# Fitting a helical minibinder to a DUF4440 domain

The site on this DUF4440 domain-containing protein, from the Bacteroidota/Chlorobiota group, poses a problem of mixed chemistry. Aromatic and aliphatic side chains lie among charged groups and exposed backbone, so a binder must cover the greasy parts without stranding polar atoms away from water.

Target sequence: MKYTFARSRSMAMTMSLLLGGLITNAQSNEQPTDIKVLTETILHLDSLFWQAYNACDVDKMATFFTDDVEFYHDKGGLTTTRATLMAVTQKGMCGNSNFRLRREPVKGSAKVFAMNNYGAILSGEHVFYILEKGKADRLDGRARFTHIWRFKDNEWKMHRVLSYDHGPALSAK

The starting design is a 69-residue minibinder that meets the site with two helices and the loop between them: SEEELESKVAYFQMLWFMAPHVRRLKARGLDTPDGRDYVRQFERDYREAKREYREAKRELRRIRRERGE

This is the structural model for those sequences.
């Protein structure tokens, strides 16, 4: 994902300079411009994040957020900062091993849109299962999500997270 | 501190987010001791956190008024 694409004729700027970055000013800190590549990148990161979420690996989840992330939940409201979001996730959602939530995306619902010079928008739908010790997983809830992914310093991190339209999954049939 | 108060607000918001899942779990019927214990603990935590949330919101308003906000 780094400095690829030769491309452009900014090659005129390569003569005798150690400033490959001049030709690559769009490359060194630029997000992918090909929508297929962008989409594959964002969906892969989304999958890794939700693996951490489903494992209640709060330290790993934290690596996917900017330090000033904002989490908007239509039932819970606004939570600000990575530190606060991770602390309440550990204590609240992940604090009792007898009850967990497992997220599963709705196949085919995800859409990715580029945000010029900033990052990407990911939207989609997902369901949540209740994991109760000693019982089979039970489909429980559904929601829509929108994540604002920032690309900065060759890193993708979620800057704003929206989770909304929560309701029981059974009535969605 | 103001940070501690904001943490209390955020914690209750997380429990409020979880409450519909717990309500549906409870409505389905609880047939294991661990499930019954979880729901009882959640309901205790929810009530306590709601009380702390209300107090934290009042104190945050007072602090912000004194600061001219």
């Amino acid at each position: 994902m780094k400095y690829t694409f030769a491309r452009s004729r900014s090659m005129a700027m390569t003569m005798s300079l150690l400033l490959g970055g001049l030709i690559t000013n769009a490359q060194s800190n630029e997000q992918p411009t090909d929508i297929k590549v962008l989409t594959e990148t964002i969906l892969h990161l989304d999958s890794l994040f939700w693996q951490a979420y489903n494992a209640c690996d709060v330290d790993k989840m934290a690596t996917f957020f900017t330090d000033d992330v904002e989490f908007y939940h239509d039932k819970g409201g606004l939570t600000t900062t990575r530190a606060t979001l991770m602390a309440v996730t550990q204590k609240g959602m992940c604090g009792n091993s007898n009850f967990r939530l497992r997220r599963e995306p709705v196949k085919g619902s995800a859409k990715v849109f580029a945000m010029n010079n900033y990052g990407a928008i990911l939207s989609g739908e997902h369901v949540f299962y209740i994991l109760e010790k000693g019982k089979a997983d039970r489909l429980d809830g559904r929601a829509r999500f929108t994540h604002i992914w920032r690309f900065k310093d060759n890193e993708w991190k979620m800057h704003r997270v929206l989770s909304y339209d929560h309701g029981p999954a059974l009535s969605a049939k | 501190s103001e940070e501690e108060l904001e943490s209390k607000v955020a914690y209750f918001q997380m429990l409020w987010f979880m409450a519909p899942h717990v309500r549906r779990l409870k409505a389905r019927g609880l047939d294991t001791p661990d499930g019954r214990d979880y729901v009882r603990q959640f309901e205790r935590d929810y009530r306590e956190a709601k009380r702390e949330y209300r107090e934290a919101k009042r104190e945050l308003r007072r602090i912000r008024r004194e600061r001219g906000e």

None of these binders has been made or assayed, and both structures and outcomes are computed. Each variant adds a mutation to the incumbent, the best design so far, and is compared with it.

## Helix 1 and the adjoining loop

What does W16Q do in the middle of helix 1?

Result: The modelled interaction gets much stronger, and this variant becomes the incumbent. Binder Trp16 rested against target Lys75, whereas glutamine only grazes that lysine and its neighbour Gly76. Elsewhere, binder Gln13 gains a hydrogen bond to target Thr79, and binder His21 and Leu25 reach target Phe128 and Glu132, respectively. Removing the bulky indole may let the helix settle closer.

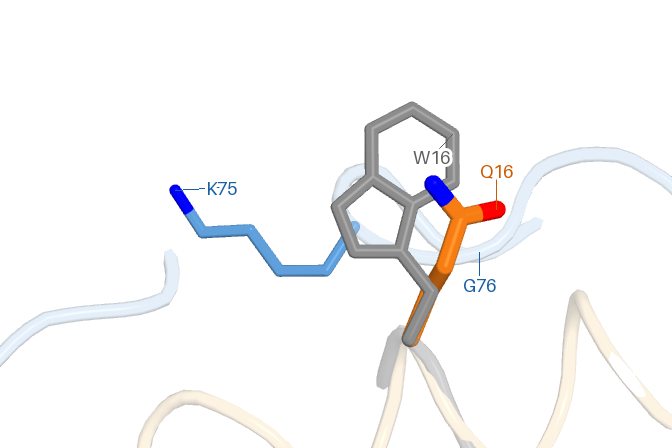
W16Q beside target Lys75 and Gly76, with the old side chain gray, the new one orange and target residues blue. Throughout, dashed lines are the polar contacts of just the one model drawn; the text counts only contacts that most of the models share.

How does D31W fare in the loop?

Result: It makes the modelled interaction far weaker. Binder Asp31 formed a salt bridge with target Lys135, but the variant cannot be placed reliably, so its contacts are unknown. Lost charge or added bulk could be responsible.

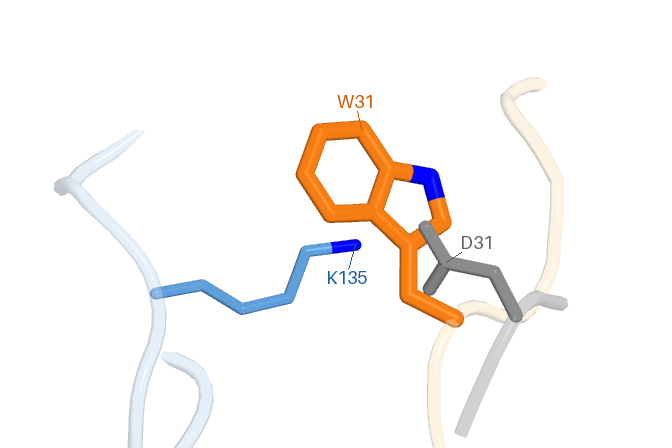
D31W laid onto the incumbent's pose, near target Lys135.

What happens when R28Q removes a positive charge late in helix 1?

Result: The modelled interaction weakens. Binder Arg28 lay against the like-charged target Arg138, to which glutamine instead hydrogen-bonds, and binder Thr32 gains a hydrogen bond to target Glu132. However, binder Met14 loses target Gly92 and binder Leu25 loses target Glu132, and that lost packing may outweigh the gains.

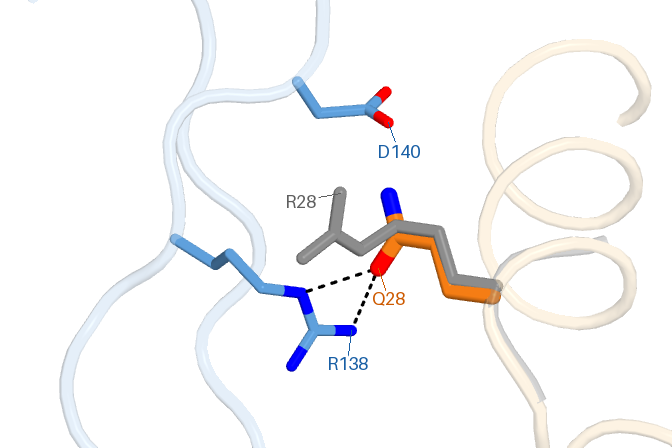
R28Q with target Arg138 and Asp140.

## Helix 1 along the target's hydrophobic surface

What follows from M18I, a change of hydrophobic shape in mid-helix?

Result: A much weaker modelled interaction follows, with no dependable binding pose. Binder Met18 nestled among target Met93, Phe99 and Leu101. Isoleucine is shorter and branches next to the backbone, so it probably cannot reach into this cluster as flexible methionine does.

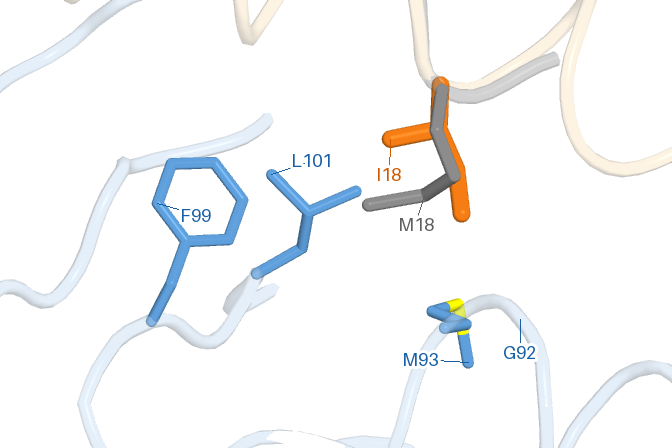
M18I laid onto the incumbent's pose, among target Gly92, Met93, Phe99 and Leu101.

What is the effect of S7L, early in helix 1?

Result: The modelled interaction strengthens, and S7L joins W16Q in the incumbent. Binder Ser7 had no lasting partner, while leucine brushes Thr84, Ala87 and Val88 on a target helix. Light hydrophobic contact and leucine's preference for helices may both help, although binder Gln13 loses its hydrogen bond to target Thr79.

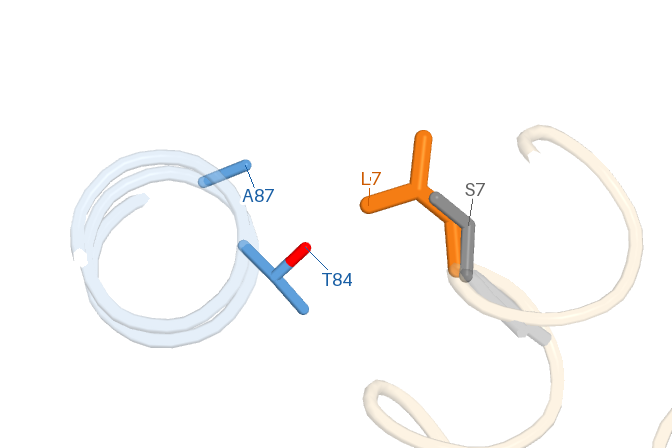
S7L next to target Thr84 and Ala87.

What if F17M trades a mid-helix ring for a flexible chain?

Result: The modelled interaction gets stronger, making W16Q/S7L/F17M the incumbent. Binder Phe17 touched target Phe71, His73 and Met93, and methionine keeps the first two. With no contact gained, relief of crowding is a plausible explanation.

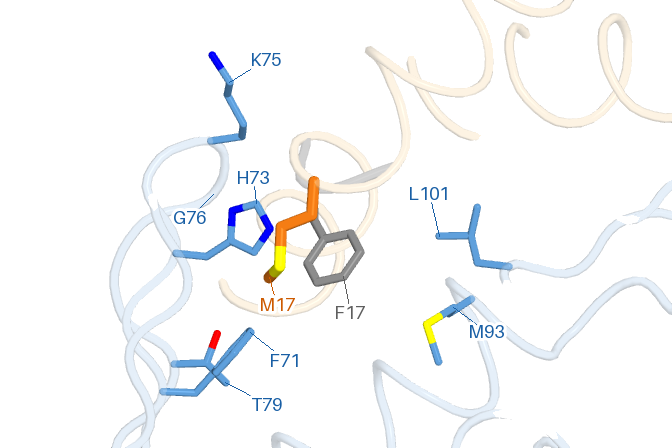
F17M among target residues including Phe71, His73 and Met93.

## Helix 1 opposite the target's charged residues

How does the design respond to P20Q, which replaces a proline within helix 1?

Result: Its modelled interaction becomes weaker. Binder Pro20 only skimmed target Lys75, while glutamine lies against target His166. Binder Met17 also reaches target Gly76, and binder Arg24 hydrogen-bonds to the backbone of target Asp140. These gains do not explain the decline; perhaps proline gives the helix a shape that suits the site.

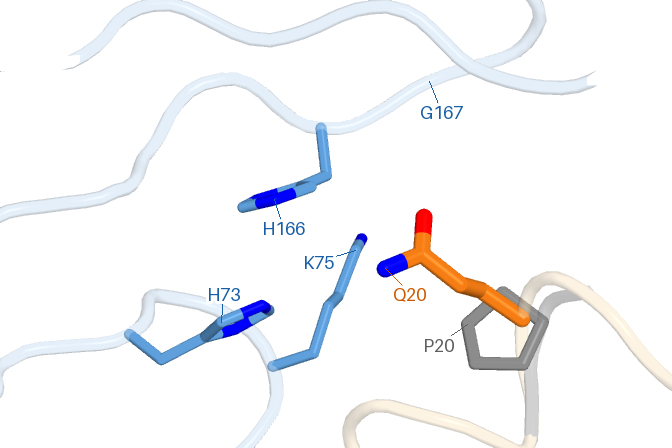
P20Q with target His73, Lys75, His166 and Gly167.

What comes of reversing a charge late in helix 1 with R28E?

Result: The modelled interaction is about the same, so the incumbent stays. Glutamate turns the like-charge pairing with target Arg138 into a salt bridge, while binder Asp34 loses touch with target Asn98. The new bridge may do little more than repay the cost of shedding water.

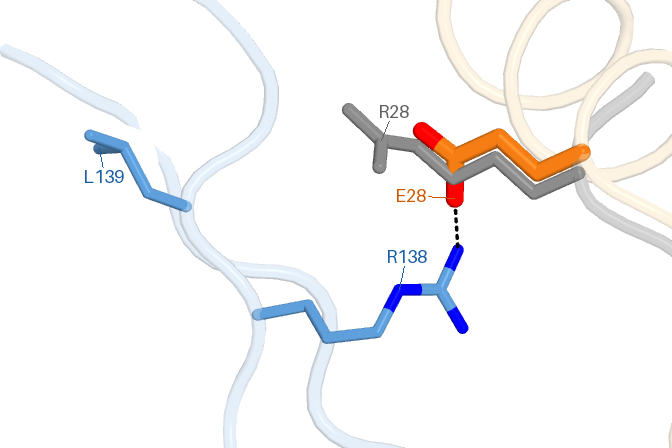
R28E beside target Arg138 and Leu139.

And R24K, which keeps a positive charge one turn earlier?

Result: This mutation weakens the modelled interaction. Binder Arg24 lay against target Asp140 and Pro168 and made a salt bridge with the aspartate. Lysine still touches that aspartate and hydrogen-bonds to its backbone, and binder His21 now leans on it too, but the bridge and the proline contact are gone. Arginine's broad, flat guanidinium group seems better able to serve both partners.

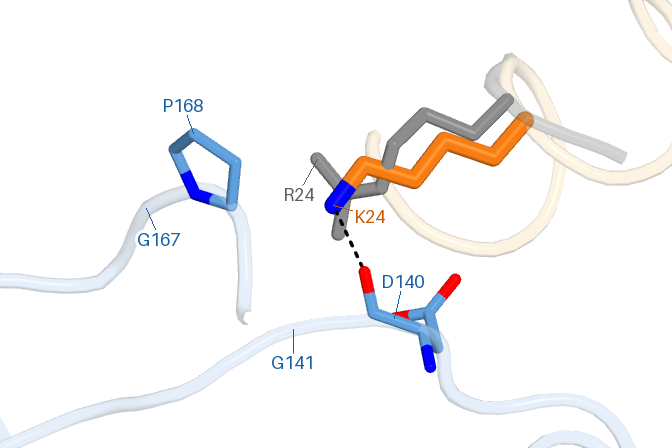
R24K with target Asp140, Gly141, Gly167 and Pro168.

## The interface rim and the central strands

What does D34L change on helix 2?

Result: The modelled interaction holds steady, and the mutation is not kept. Leucine rests on target Asn98 as aspartate did, and binder Met17 picks up target Gly76. The contact with this target loop apparently needs no charge.

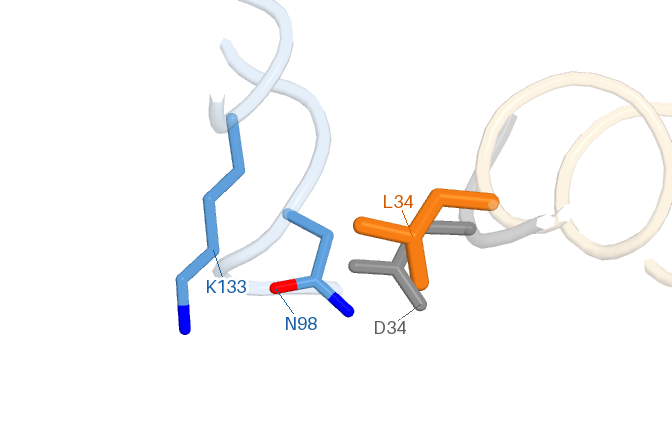
D34L near target Asn98 and Lys133.

What if M17A trims a side chain in the middle of helix 1?

Result: The modelled interaction is essentially unchanged, and the incumbent retains Met17. Alanine keeps target His73 but gives up target Phe71. This suggests that F17M helped through removal of the ring more than through anything particular to methionine.

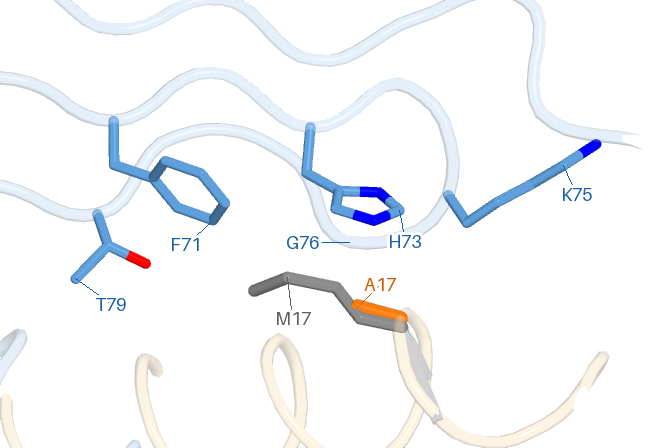
M17A facing target residues including Phe71 and His73.

How does the loop take D31S?

Result: The modelled interaction stays level, leaving the incumbent in place. The salt bridge to target Lys135 disappears, and serine makes only glancing contact with target Glu132 and Lys135. The bridge therefore looks dispensable, which points to tryptophan's bulk or hydrophobicity as the likelier trouble with D31W.

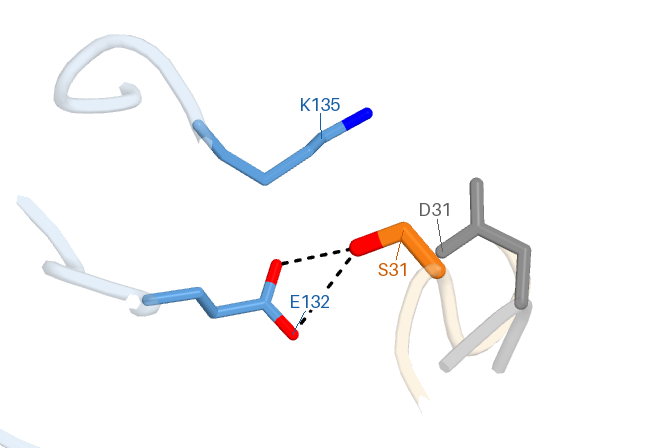
D31S with target Glu132 and Lys135.

What happens when H21Y puts a larger ring on helix 1?

Result: There is no appreciable change in the modelled interaction, and histidine stays. Both rings contact target Leu101 and Phe128. Tyrosine adds packing against target Ile130 and Asp140 but forfeits histidine's hydrogen bond to the aspartate, possibly an even trade.

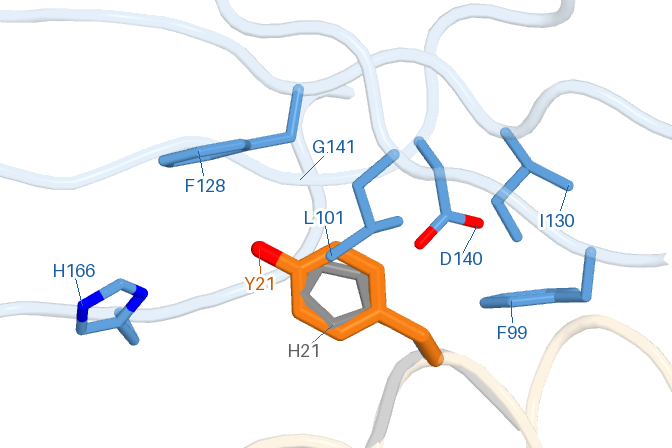
H21Y among target residues including Leu101, Phe128, Ile130 and Asp140.

Where does Y38K, on helix 2, leave the design?

Result: Its modelled interaction is comparable, so the incumbent stands. Binder Tyr38 covered target Asn96 and Phe99, while lysine runs along target Ser97, Asn98 and Phe99. Binder Leu7, Tyr11 and Val22 gain packing against target Thr84, Gly92 and Phe99, respectively, while binder Arg24 and Asp34 lose theirs against target Asp140 and Asn98. These shifts may cancel out.

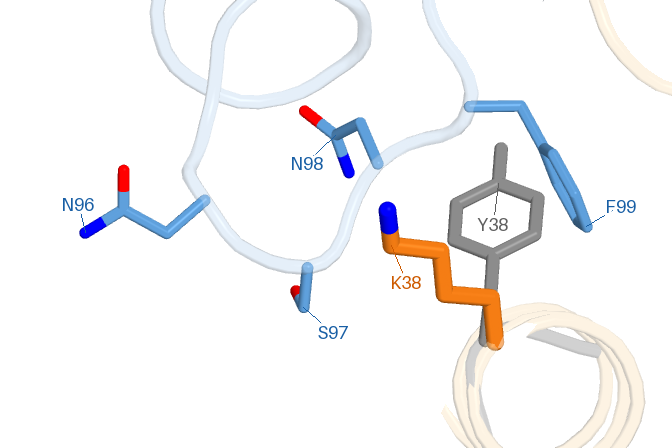
Y38K alongside target Asn96, Ser97, Asn98 and Phe99.

## Around target Arg138, Lys75 and Asp140

What does R28A do by leaving only a methyl group late in helix 1?

Result: The modelled interaction remains much as it was, and the mutation is set aside. Alanine scarcely reaches target Arg138, removing both the packing and the repulsion of arginine, and binder Tyr11 gains target Gly92. Since arginine, glutamate and alanine fare alike, charge here seems unimportant and is unlikely to explain the R28Q result.

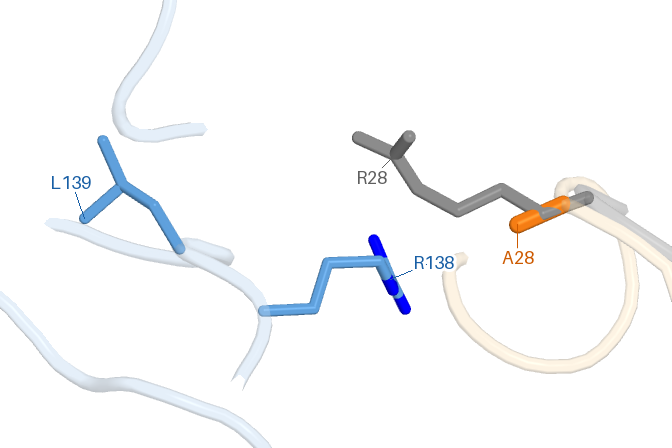
R28A beside target Arg138 and Leu139.

How does P20D, which places an acid within helix 1, compare?

Result: The modelled interaction gets weaker. Aspartate turns proline's faint contact with target Lys75 into a salt bridge, and binder Met17 gains target Gly76, but binder Met14 loses target Gly92. Both replacements for this proline add contacts yet do worse, consistent with a role in shaping the helix.

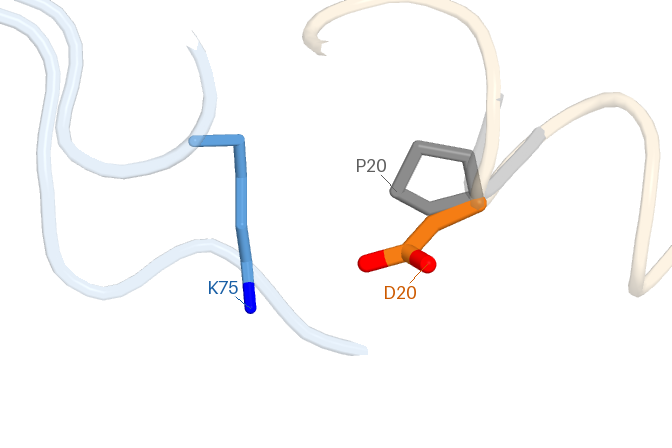
P20D next to target Lys75.

What is the effect of R24E, a charge reversal on helix 1?

Result: The variant has a weaker modelled interaction and is not kept. Glutamate touches target Ile130 and Asp140, and binder Leu25 also reaches that isoleucine. However, the contact with target Pro168 is lost, and the salt bridge to target Asp140 gives way to two nearby negative charges, which probably repel.

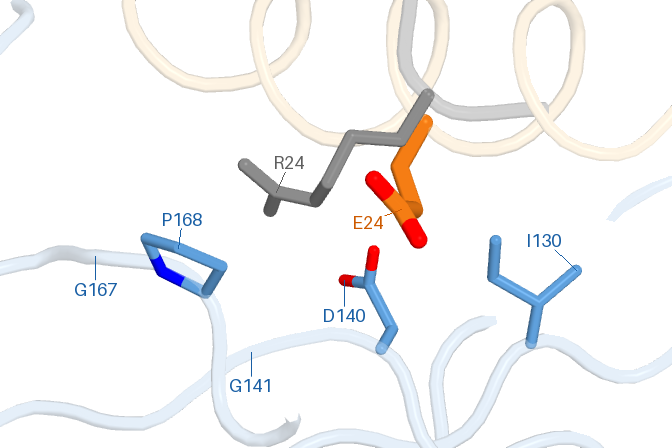
R24E with target residues including Ile130, Asp140 and Pro168.

## The whole interface

The best design overall is S7L/W16Q/F17M, whose modelled interaction is much stronger than that of the start and whose interface is predicted with confidence.

Its sequence is: SEEELELKVAYFQMLQMMAPHVRRLKARGLDTPDGRDYVRQFERDYREAKREYREAKRELRRIRRERGE

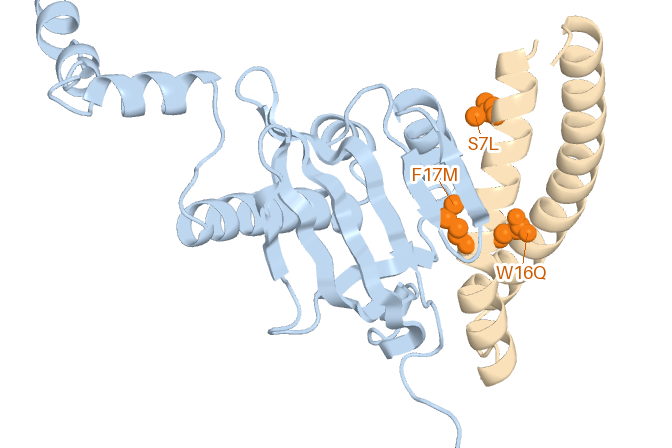
The final complex, with the target pale blue, the binder pale orange and the S7L/W16Q/F17M side chains as orange spheres.

What does this target want from a binder?

The predictions favor a helix with a flexible hydrophobic centre flanked by polar anchors. Binder Met14 covers target Val88, Thr89 and Gly92, and binder Met18 reaches target Met93, Phe99 and Leu101. On one side, binder Gln13 hydrogen-bonds to the backbone of target Gly76 and Leu78; on the other, binder His21 and Arg24 engage target Asp140. Mutations support methionine at 18 and arginine at 24, whereas the roles of positions 13 and 14 rest on modelled contacts alone.

Around this core, the predictions favor leucine at binder position 7, glutamine over tryptophan at 16, methionine or alanine over phenylalanine at 17, and proline at 20. They tolerate tyrosine at 21, glutamate or alanine at 28, serine at 31, leucine at 34 and lysine at 38, each tried singly. They disfavor isoleucine at 18, glutamine or aspartate at 20, lysine or glutamate at 24, glutamine at 28 and tryptophan at 31. At this site, predicted binding appears to gain more from side chains of suitable size and shape than from extra salt bridges.